Substitutions in a nanobody designed against CheD

The target is the probable bacterial chemoreceptor glutamine deamidase CheD.

Target sequence: MKDKTDKPVPVNYFLEPGYIFIASEPTIISGVIGSGVSVCLFDRKKMFGGMNLYQFPYVRERQKATARYGNASTPTLIRMMLNNGSDIRHLEAQILGGAYNRKISHDNIGQENIMAARKFLHRNRIAVTSEDVGGEKGRKVIFNTSNNEVAVMKVDRIRACDWYPYENHRG

Starting nanobody, numbered sequentially like the target: EVQLVESGGGVVQPGGSLRLSCVASRIAFSSNMMAWYRQTPGNQRDWLATIGIFGNTYYADSVKGRFTVSRDNAKNTVYLQMNSLRPEDTALYYCRDSYGGYWGQGTLVTVSS

Structure prediction before any mutation:
């Protein structure tokens, strides 16, 4: 007894900095992005996607590679898509974030994060179909994993911990 | 463990030039942003310049056009070329590993006749 007319209600997921999410069902992924960068990766044939949010372009110590680092996070996102049945030739990407808040830090790590995403996606021959990157404002974003739609709202205020050097609680 | 060693400071006439070096050890230098700061007695360290992993450079307005930051990843070294020096550039100059927050011990630049 199958209900052929019901569509699942999209799941909502909030993506924290330093994490990767791959949708197993239609999902609206939301996030807040300051100096970090998100890659929204979509399989145009299987109609599903995933998203990361990394904070640093390259891992400092190889043994400490986590999804906080672009050179670990983006390859891992791709590998998770492939493990879920994607062909790399069907993947396309959108790049979000990499803003620069001069009031908090003189180091424009946001630009370095953007460059890391561009370099890695180009090396893997994954087309970047859209970018919303740079500037001085934070972003509240959503990514619809079922249809590859991204919405970006530029905002004047986001959490201090979304800006490099990503201050944590008291240390 | 991490060490940053500045060199190249000295006494120079106004309008002169100096080139500072900072050799880094025990860090992933080519994967790190490096910066130069300076400090006069009784004041906070002032940011001067940063060089990113991909070679992008960033400067404080007070030194833009006079100072140039560069890096040689094969030598684990960051440089600060200082031209058109002024008496107010007299300070202790530090390099910094921006990623890890490490500081060198500094090299003194004195601009005086």
């Amino acid at each position: 007894m199958k209900d052929k007319t019901d569509k699942p209600v999209p799941v909502n997921y909030f993506l924290e900095p330093g994490y990767i999410f791959i949708a197993s069902e239609p999902t609206i992924i939301s996030g807040v992005i300051g100096s970090g960068v998100s890659v929204c990766l979509f399989d145009r044939k299987k109609m599903f996607g995933g998203m990361n949010l990394y904070q640093f372009p390259y891992v400092r110590e190889r043994q400490k590679a986590t999804a906080r680092y672009g050179n670990a996070s983006t390859p891992t996102l791709i590998r998770m898509m492939l493990n879920n049945g994607s062909d790399i030739r069907h993947l396309e990407a959108q790049i979000l974030g990499g803003a620069y808040n001069r009031k908090i830090s003189h180091d424009n790590i946001g630009q370095e994060n953007i460059m890391a995403a561009r370099k890695f996606l180009h090396r893997n021959r994954i087309a970047v179909t859209s970018e919303d990157v740079g500037g001085e404002k934070g972003r509240k974003v959503i990514f619809n994993t079922s249809n590859n739609e991204v919405a970006v709202m530029k905002v004047d205020r986001i959490r201090a911990c979304d800006w490099y050097p990503y201050e944590n609680h008291r240390g | 463990e991490v060490q940053l060693v500045e060199s190249g400071g000295g006494v120079v006439q106004p309008g002169g030039s100096l080139r500072l070096s900072c050799v880094a050890s025990r860090i992933a230098f080519s994967s790190n942003m490096m910066a130069w700061y300076r400090q006069t007695p009784g004041n906070q360290r002032d940011w001067l310049a940063t060089i990113g992993i991909f070679g992008n450079t960033y400067y404080a307005d007070s030194v833009k056009g006079r100072f140039t930051v560069s890096r040689d990843n094969a030598k684990n070294t960051v440089y600060l070329q200082m031209n058109s020096l002024r008496p107010e550039d007299t300070a202790l100059y530090y390099c910094r590993d921006s990623y890890g927050g490490y500081w060198g011990q500094g090299t003194l630049v004195t601009v005086s006749s």

All structures and binding changes here were predicted by computation rather than measured.

Round 1 tried S31→I in CDR1, which ranked about level with the starting baseline for predicted binding. Serine had only grazed target Y58 and V59, whereas isoleucine packed against that tyrosine. Meanwhile, binder N56 lost its hydrogen bond to target E112, possibly offsetting any gain. The baseline stayed.

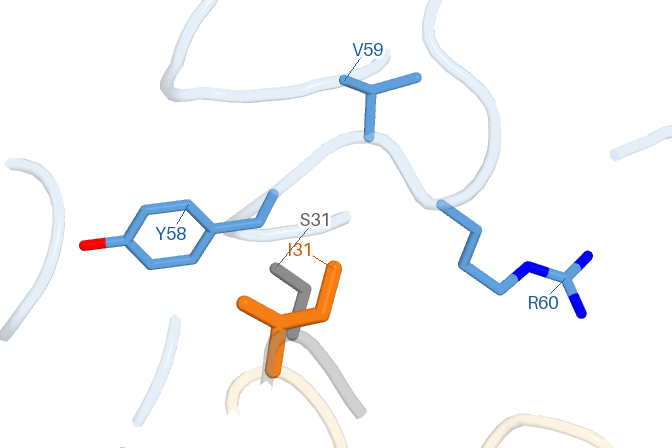
S31→I beside target Y58, V59 and R60, with the old side chain gray, the new one orange and target residues blue. These views use one predicted model apiece and draw its polar contacts as dashes; the text counts only contacts that most of the models share.

Round 2 combined S31→Y with T57→K in CDR2, and the pair appeared inconsequential for predicted binding. The new tyrosine rested against target Y58, while neither threonine nor lysine at 57 made consistent contact. Extra bulk at 31 again seemed merely tolerated, and neither substitution was kept.

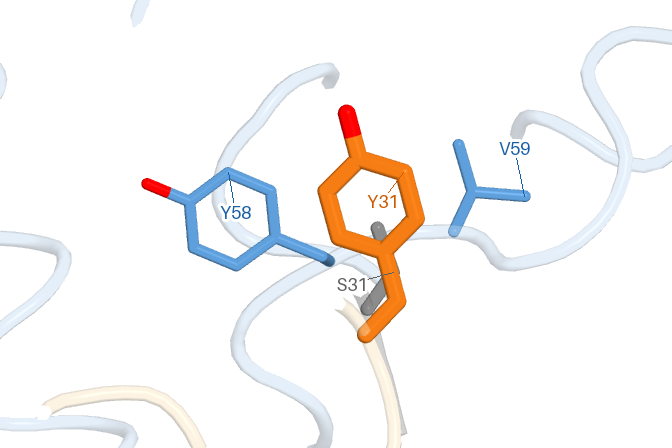
S31→Y with target Y58 and V59.

Round 3 examined Y58→F in the binder's CDR2. Predicted binding was greatly diminished, so it was dropped. The tyrosine had packed against target N108 and hydrogen-bonded to E112, but the variant could not be placed reliably. Phenylalanine lacks only the hydroxyl, suggesting that this polar patch needed a hydrogen-bonding group.

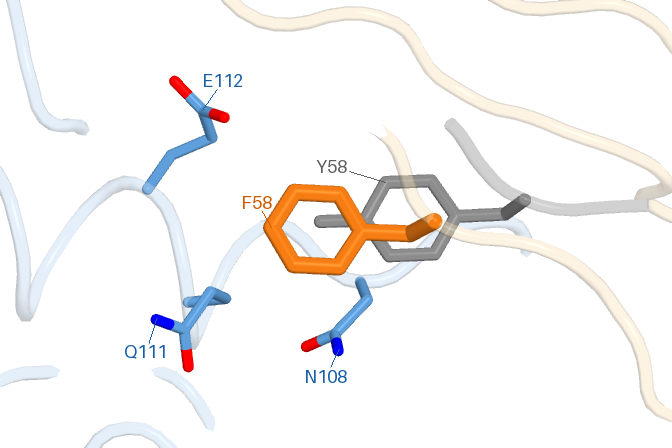
Binder Y58→F with target N108, Q111 and E112.

After M33→F in round 4, predicted affinity fell sharply, and the baseline stood. This CDR1 methionine had nestled against target D107, I109 and E112, while the variant's binding position was uncertain. A rigid ring may have fitted poorly where a flexible chain could adapt.

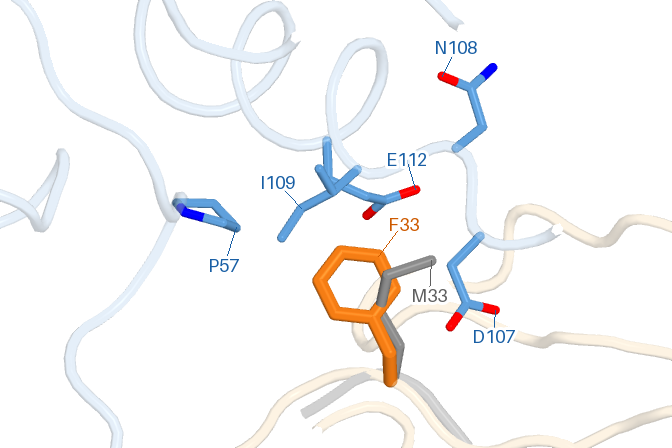
M33→F laid onto the earlier design's pose, with target P57, D107, N108, I109 and E112.

Round 5 paired F54→Y in CDR2 with Y99→F in CDR3, and the predicted binding outlook was negative. F54 had lain against target Y58, E112, M115 and A116. Y99 had packed against target F56 and R60 and hydrogen-bonded to the backbone of target Y58. With no dependable pose and simultaneous changes, neither substitution could be blamed individually. Both were set aside.

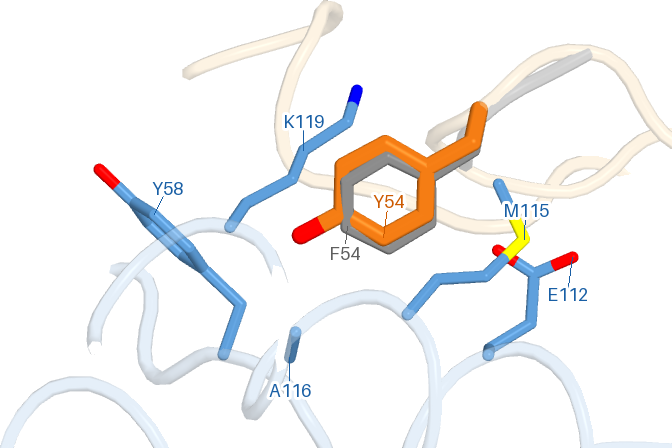
F54→Y with target Y58, E112, M115, A116 and K119.

Round 6 introduced N32→S in CDR1 and N56→Y in CDR2, which together ranked above the baseline for predicted binding. Position 32 went from no stable contact to brushing target R60. Position 56 traded its hydrogen bond to target E112 for packing against Q111, and binder Y58 also lost its bond to E112. The broad ring on the target's helix may have compensated, though the credit could not be divided. Both substitutions entered the baseline.

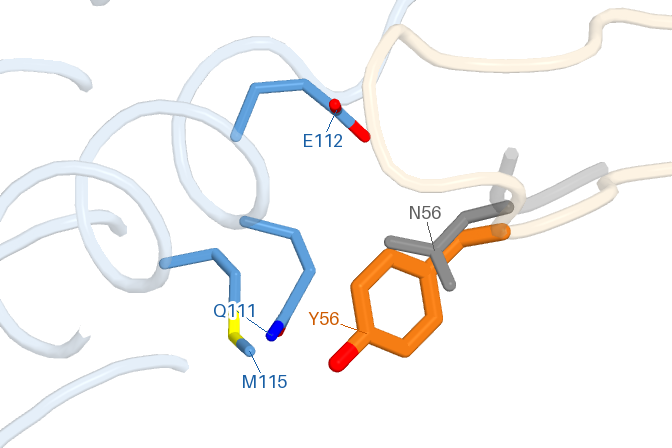
N56→Y with target Q111, E112 and M115.

In round 7, G100→S in CDR3 appeared detrimental to predicted binding and was discarded. Both residues merely skimmed target R60, so the contacts did not explain the drop. Glycine may have allowed a loop shape less accessible to serine.

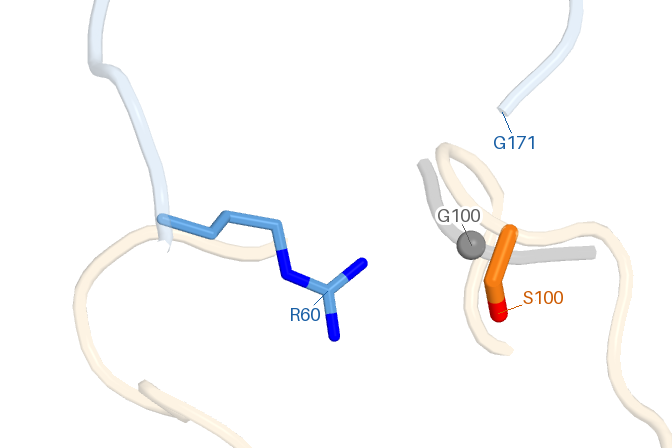
G100→S with target R60 and G171.

Round 8 examined Y99→F alone. Predicted binding was enhanced, and it joined the baseline. The tyrosine's contact with target F56 and hydrogen bond to the target Y58 backbone gave way to packing against I109 and Y164, while contact with R60 remained. Removing the hydroxyl plausibly let the ring settle among nonpolar surfaces. This cast suspicion on F54→Y in round 5, although the baseline had since changed.

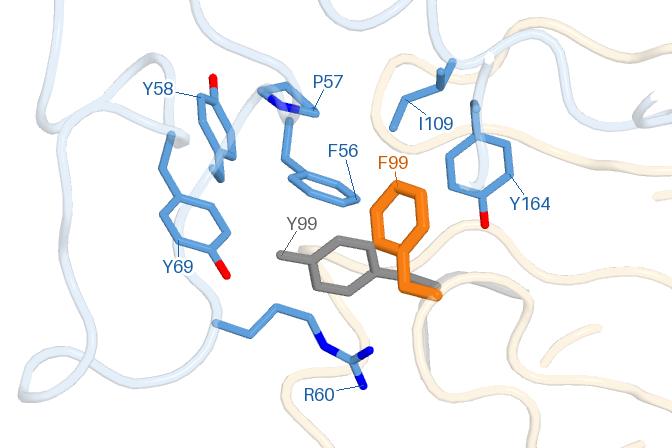
Y99→F with target F56, P57, Y58, R60, Y69, I109 and Y164.

Predicted affinity after round 9's D97→Q was much reduced, so aspartate stayed. This CDR3 residue had formed a salt bridge with target R60, whereas neutral glutamine found no lasting partner. Binder F99 also came off R60, and binder Y58 switched its hydrogen bond from target N108, its partner by then, back to E112. The charge pair may have organized the surrounding interface.

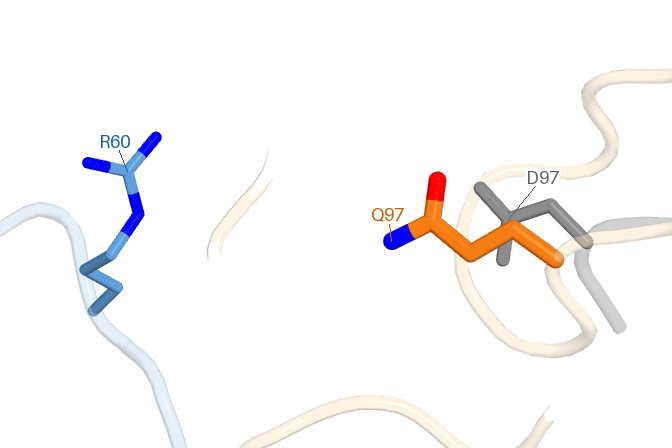
D97→Q with target R60.

For F99→N in round 10, the predicted binding outlook was unfavorable, and phenylalanine was retained. Asparagine still reached target R60 but gave up I109 and Y164. A small polar amide presumably could not cover the surface that the ring had buried.

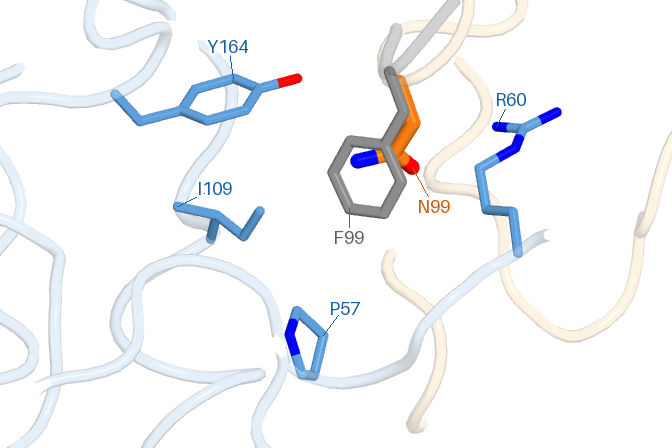
F99→N with target P57, R60, I109 and Y164.

Round 11's A28→S in CDR1 ranked roughly equal to the baseline for predicted binding and was not adopted. Alanine had packed against target R60, and serine made only glancing contact. That small patch apparently contributed little.

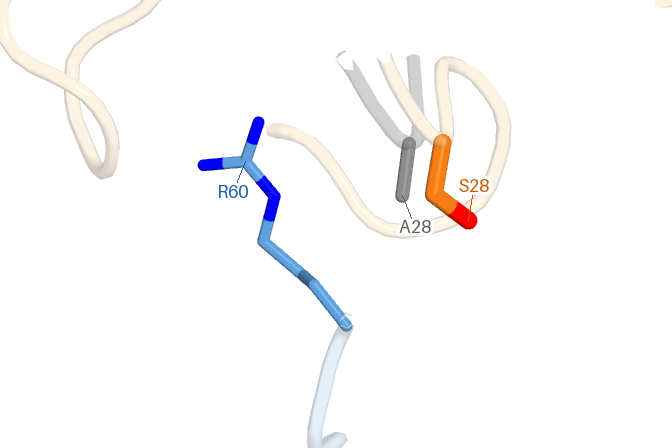
A28→S with target R60.

In round 12, S98→L in CDR3 appeared strongly detrimental to predicted binding and was rejected. Leucine kept the backbone hydrogen bond to target Y164 but replaced serine's hydrogen bond to D107 with packing, likely leaving that carboxylate poorly satisfied. Binder F99 gained contact with target F56, but binder M33 lost contact with D107, and binder Y58 lost its hydrogen bond to N108.

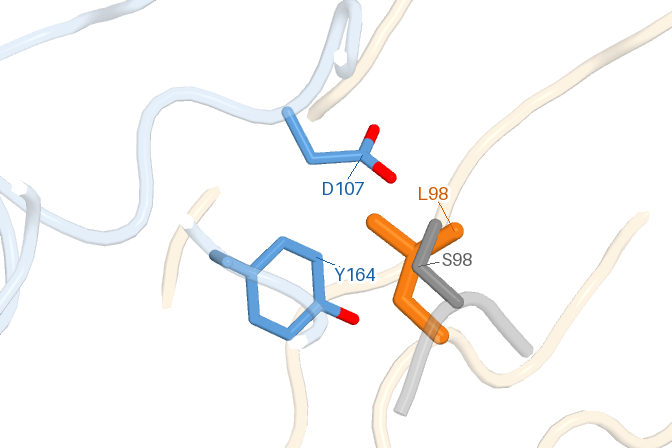
S98→L with target D107 and Y164.

Round 13 examined D97→N. Predicted binding was severely diminished, leaving the baseline unchanged. The salt bridge to target R60 disappeared, along with binder F99's packing against R60 and Y164 and binder Y58's hydrogen bond to N108. Asparagine is close to aspartate in size, so this result, together with glutamine's, pointed to the negative charge as the important feature.

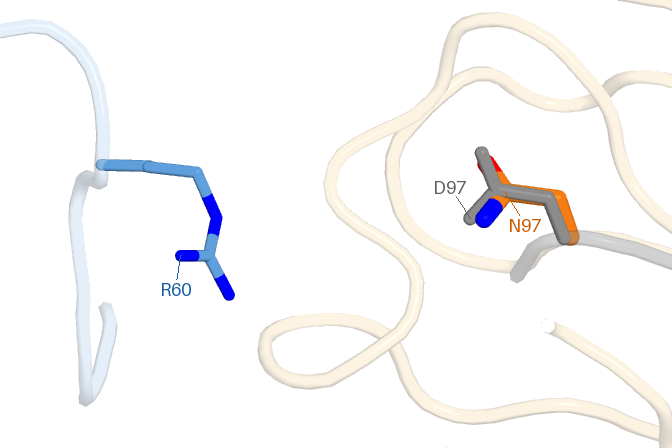
D97→N with target R60.

Predicted affinity after F54→Q plus S98→V in round 14 dropped steeply, and neither was carried forward. F54 had covered target Y58, E112, M115, A116 and K119, while S98 had hydrogen-bonded to D107 and Y164. The variant gave no trustworthy pose. Losing either the aromatic surface or the hydroxyl could have been responsible.

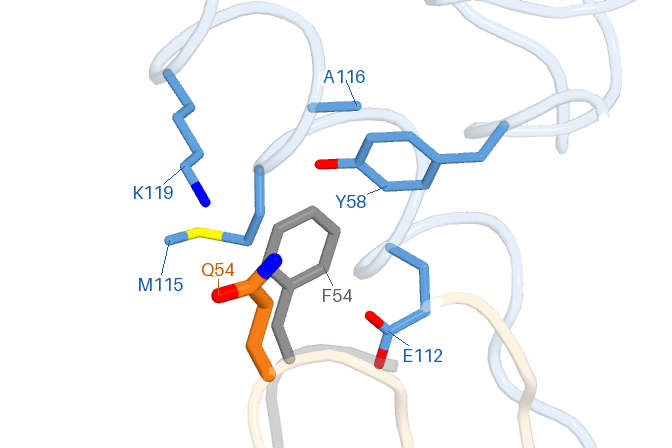
F54→Q with target Y58, E112, M115, A116 and K119.

Round 15 tried M33→F on the updated baseline, and the predicted binding outlook was strongly negative, so methionine remained. Phenylalanine packed against the same target residues as methionine: D107, N108, I109 and E112. The contacts alone offered no explanation, though an awkward fit for the ring would account for both attempts.

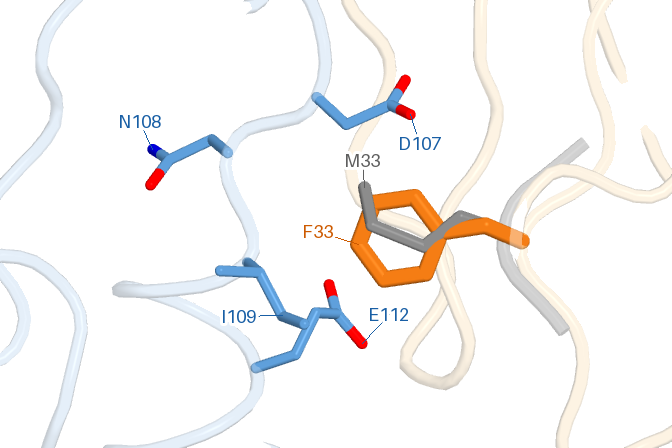
M33→F with target D107, N108, I109 and E112.

Round 16's I53→L in CDR2 ranked higher than the baseline for predicted binding and was kept. Isoleucine had packed against target Y58. Leucine also reached P57 and E112 while preserving the backbone hydrogen bond to E112. Moving the branch farther from the backbone probably suited the space between the target's loop and helix.

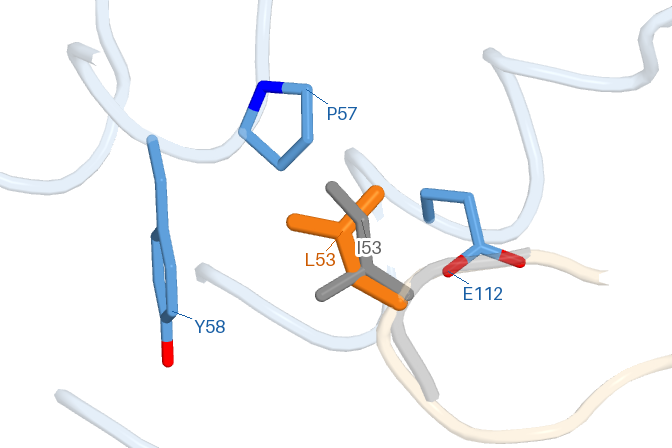
I53→L with target P57, Y58 and E112.

The best design carried N32→S, I53→L, N56→Y and Y99→F. It ranked far above the start for predicted binding, with moderate confidence in the modelled interface. In that model, binder S32 hydrogen-bonded to target R60, and binder F99 packed against target F56, P57, R60, I109 and Y164.

Final sequence: EVQLVESGGGVVQPGGSLRLSCVASRIAFSSSMMAWYRQTPGNQRDWLATIGLFGYTYYADSVKGRFTVSRDNAKNTVYLQMNSLRPEDTALYYCRDSFGGYWGQGTLVTVSS

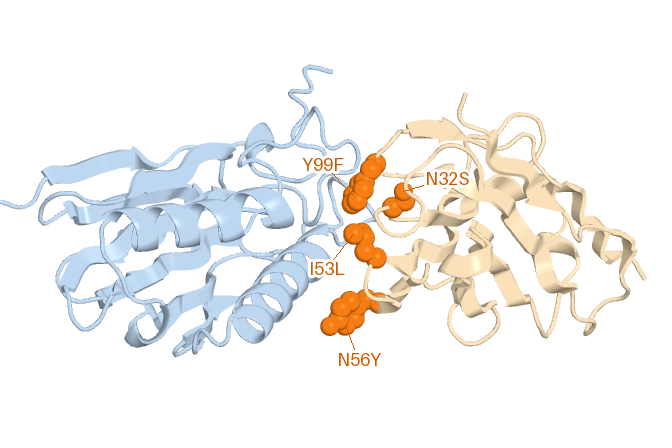
The final complex, with the target pale blue, the binder pale orange and side chains differing from the start as orange spheres.

For this target, the predictions favored specific polar partners alongside well-fitted hydrophobic side chains. The clearest polar preferences in the binder were negatively charged D97 against target R60, small, hydrogen-bonding S98 against target D107, and a hydroxyl-bearing Y58 near target N108 and E112. For packing, they favored phenylalanine at binder 99, flexible methionine at 33 and leucine at 53. Binder F54 and Y56 covered the target's helix, although their individual contributions were never isolated. Binder T50 and W47 contacted target D107 and H106, respectively, but went untested.

Binder positions 28, 31 and 57 tolerated the changes tried without clear benefit. The predictions argued against neutralizing D97, putting leucine at 98, removing the hydroxyl at 58, placing phenylalanine at 33, making 99 more polar or replacing G100 with serine.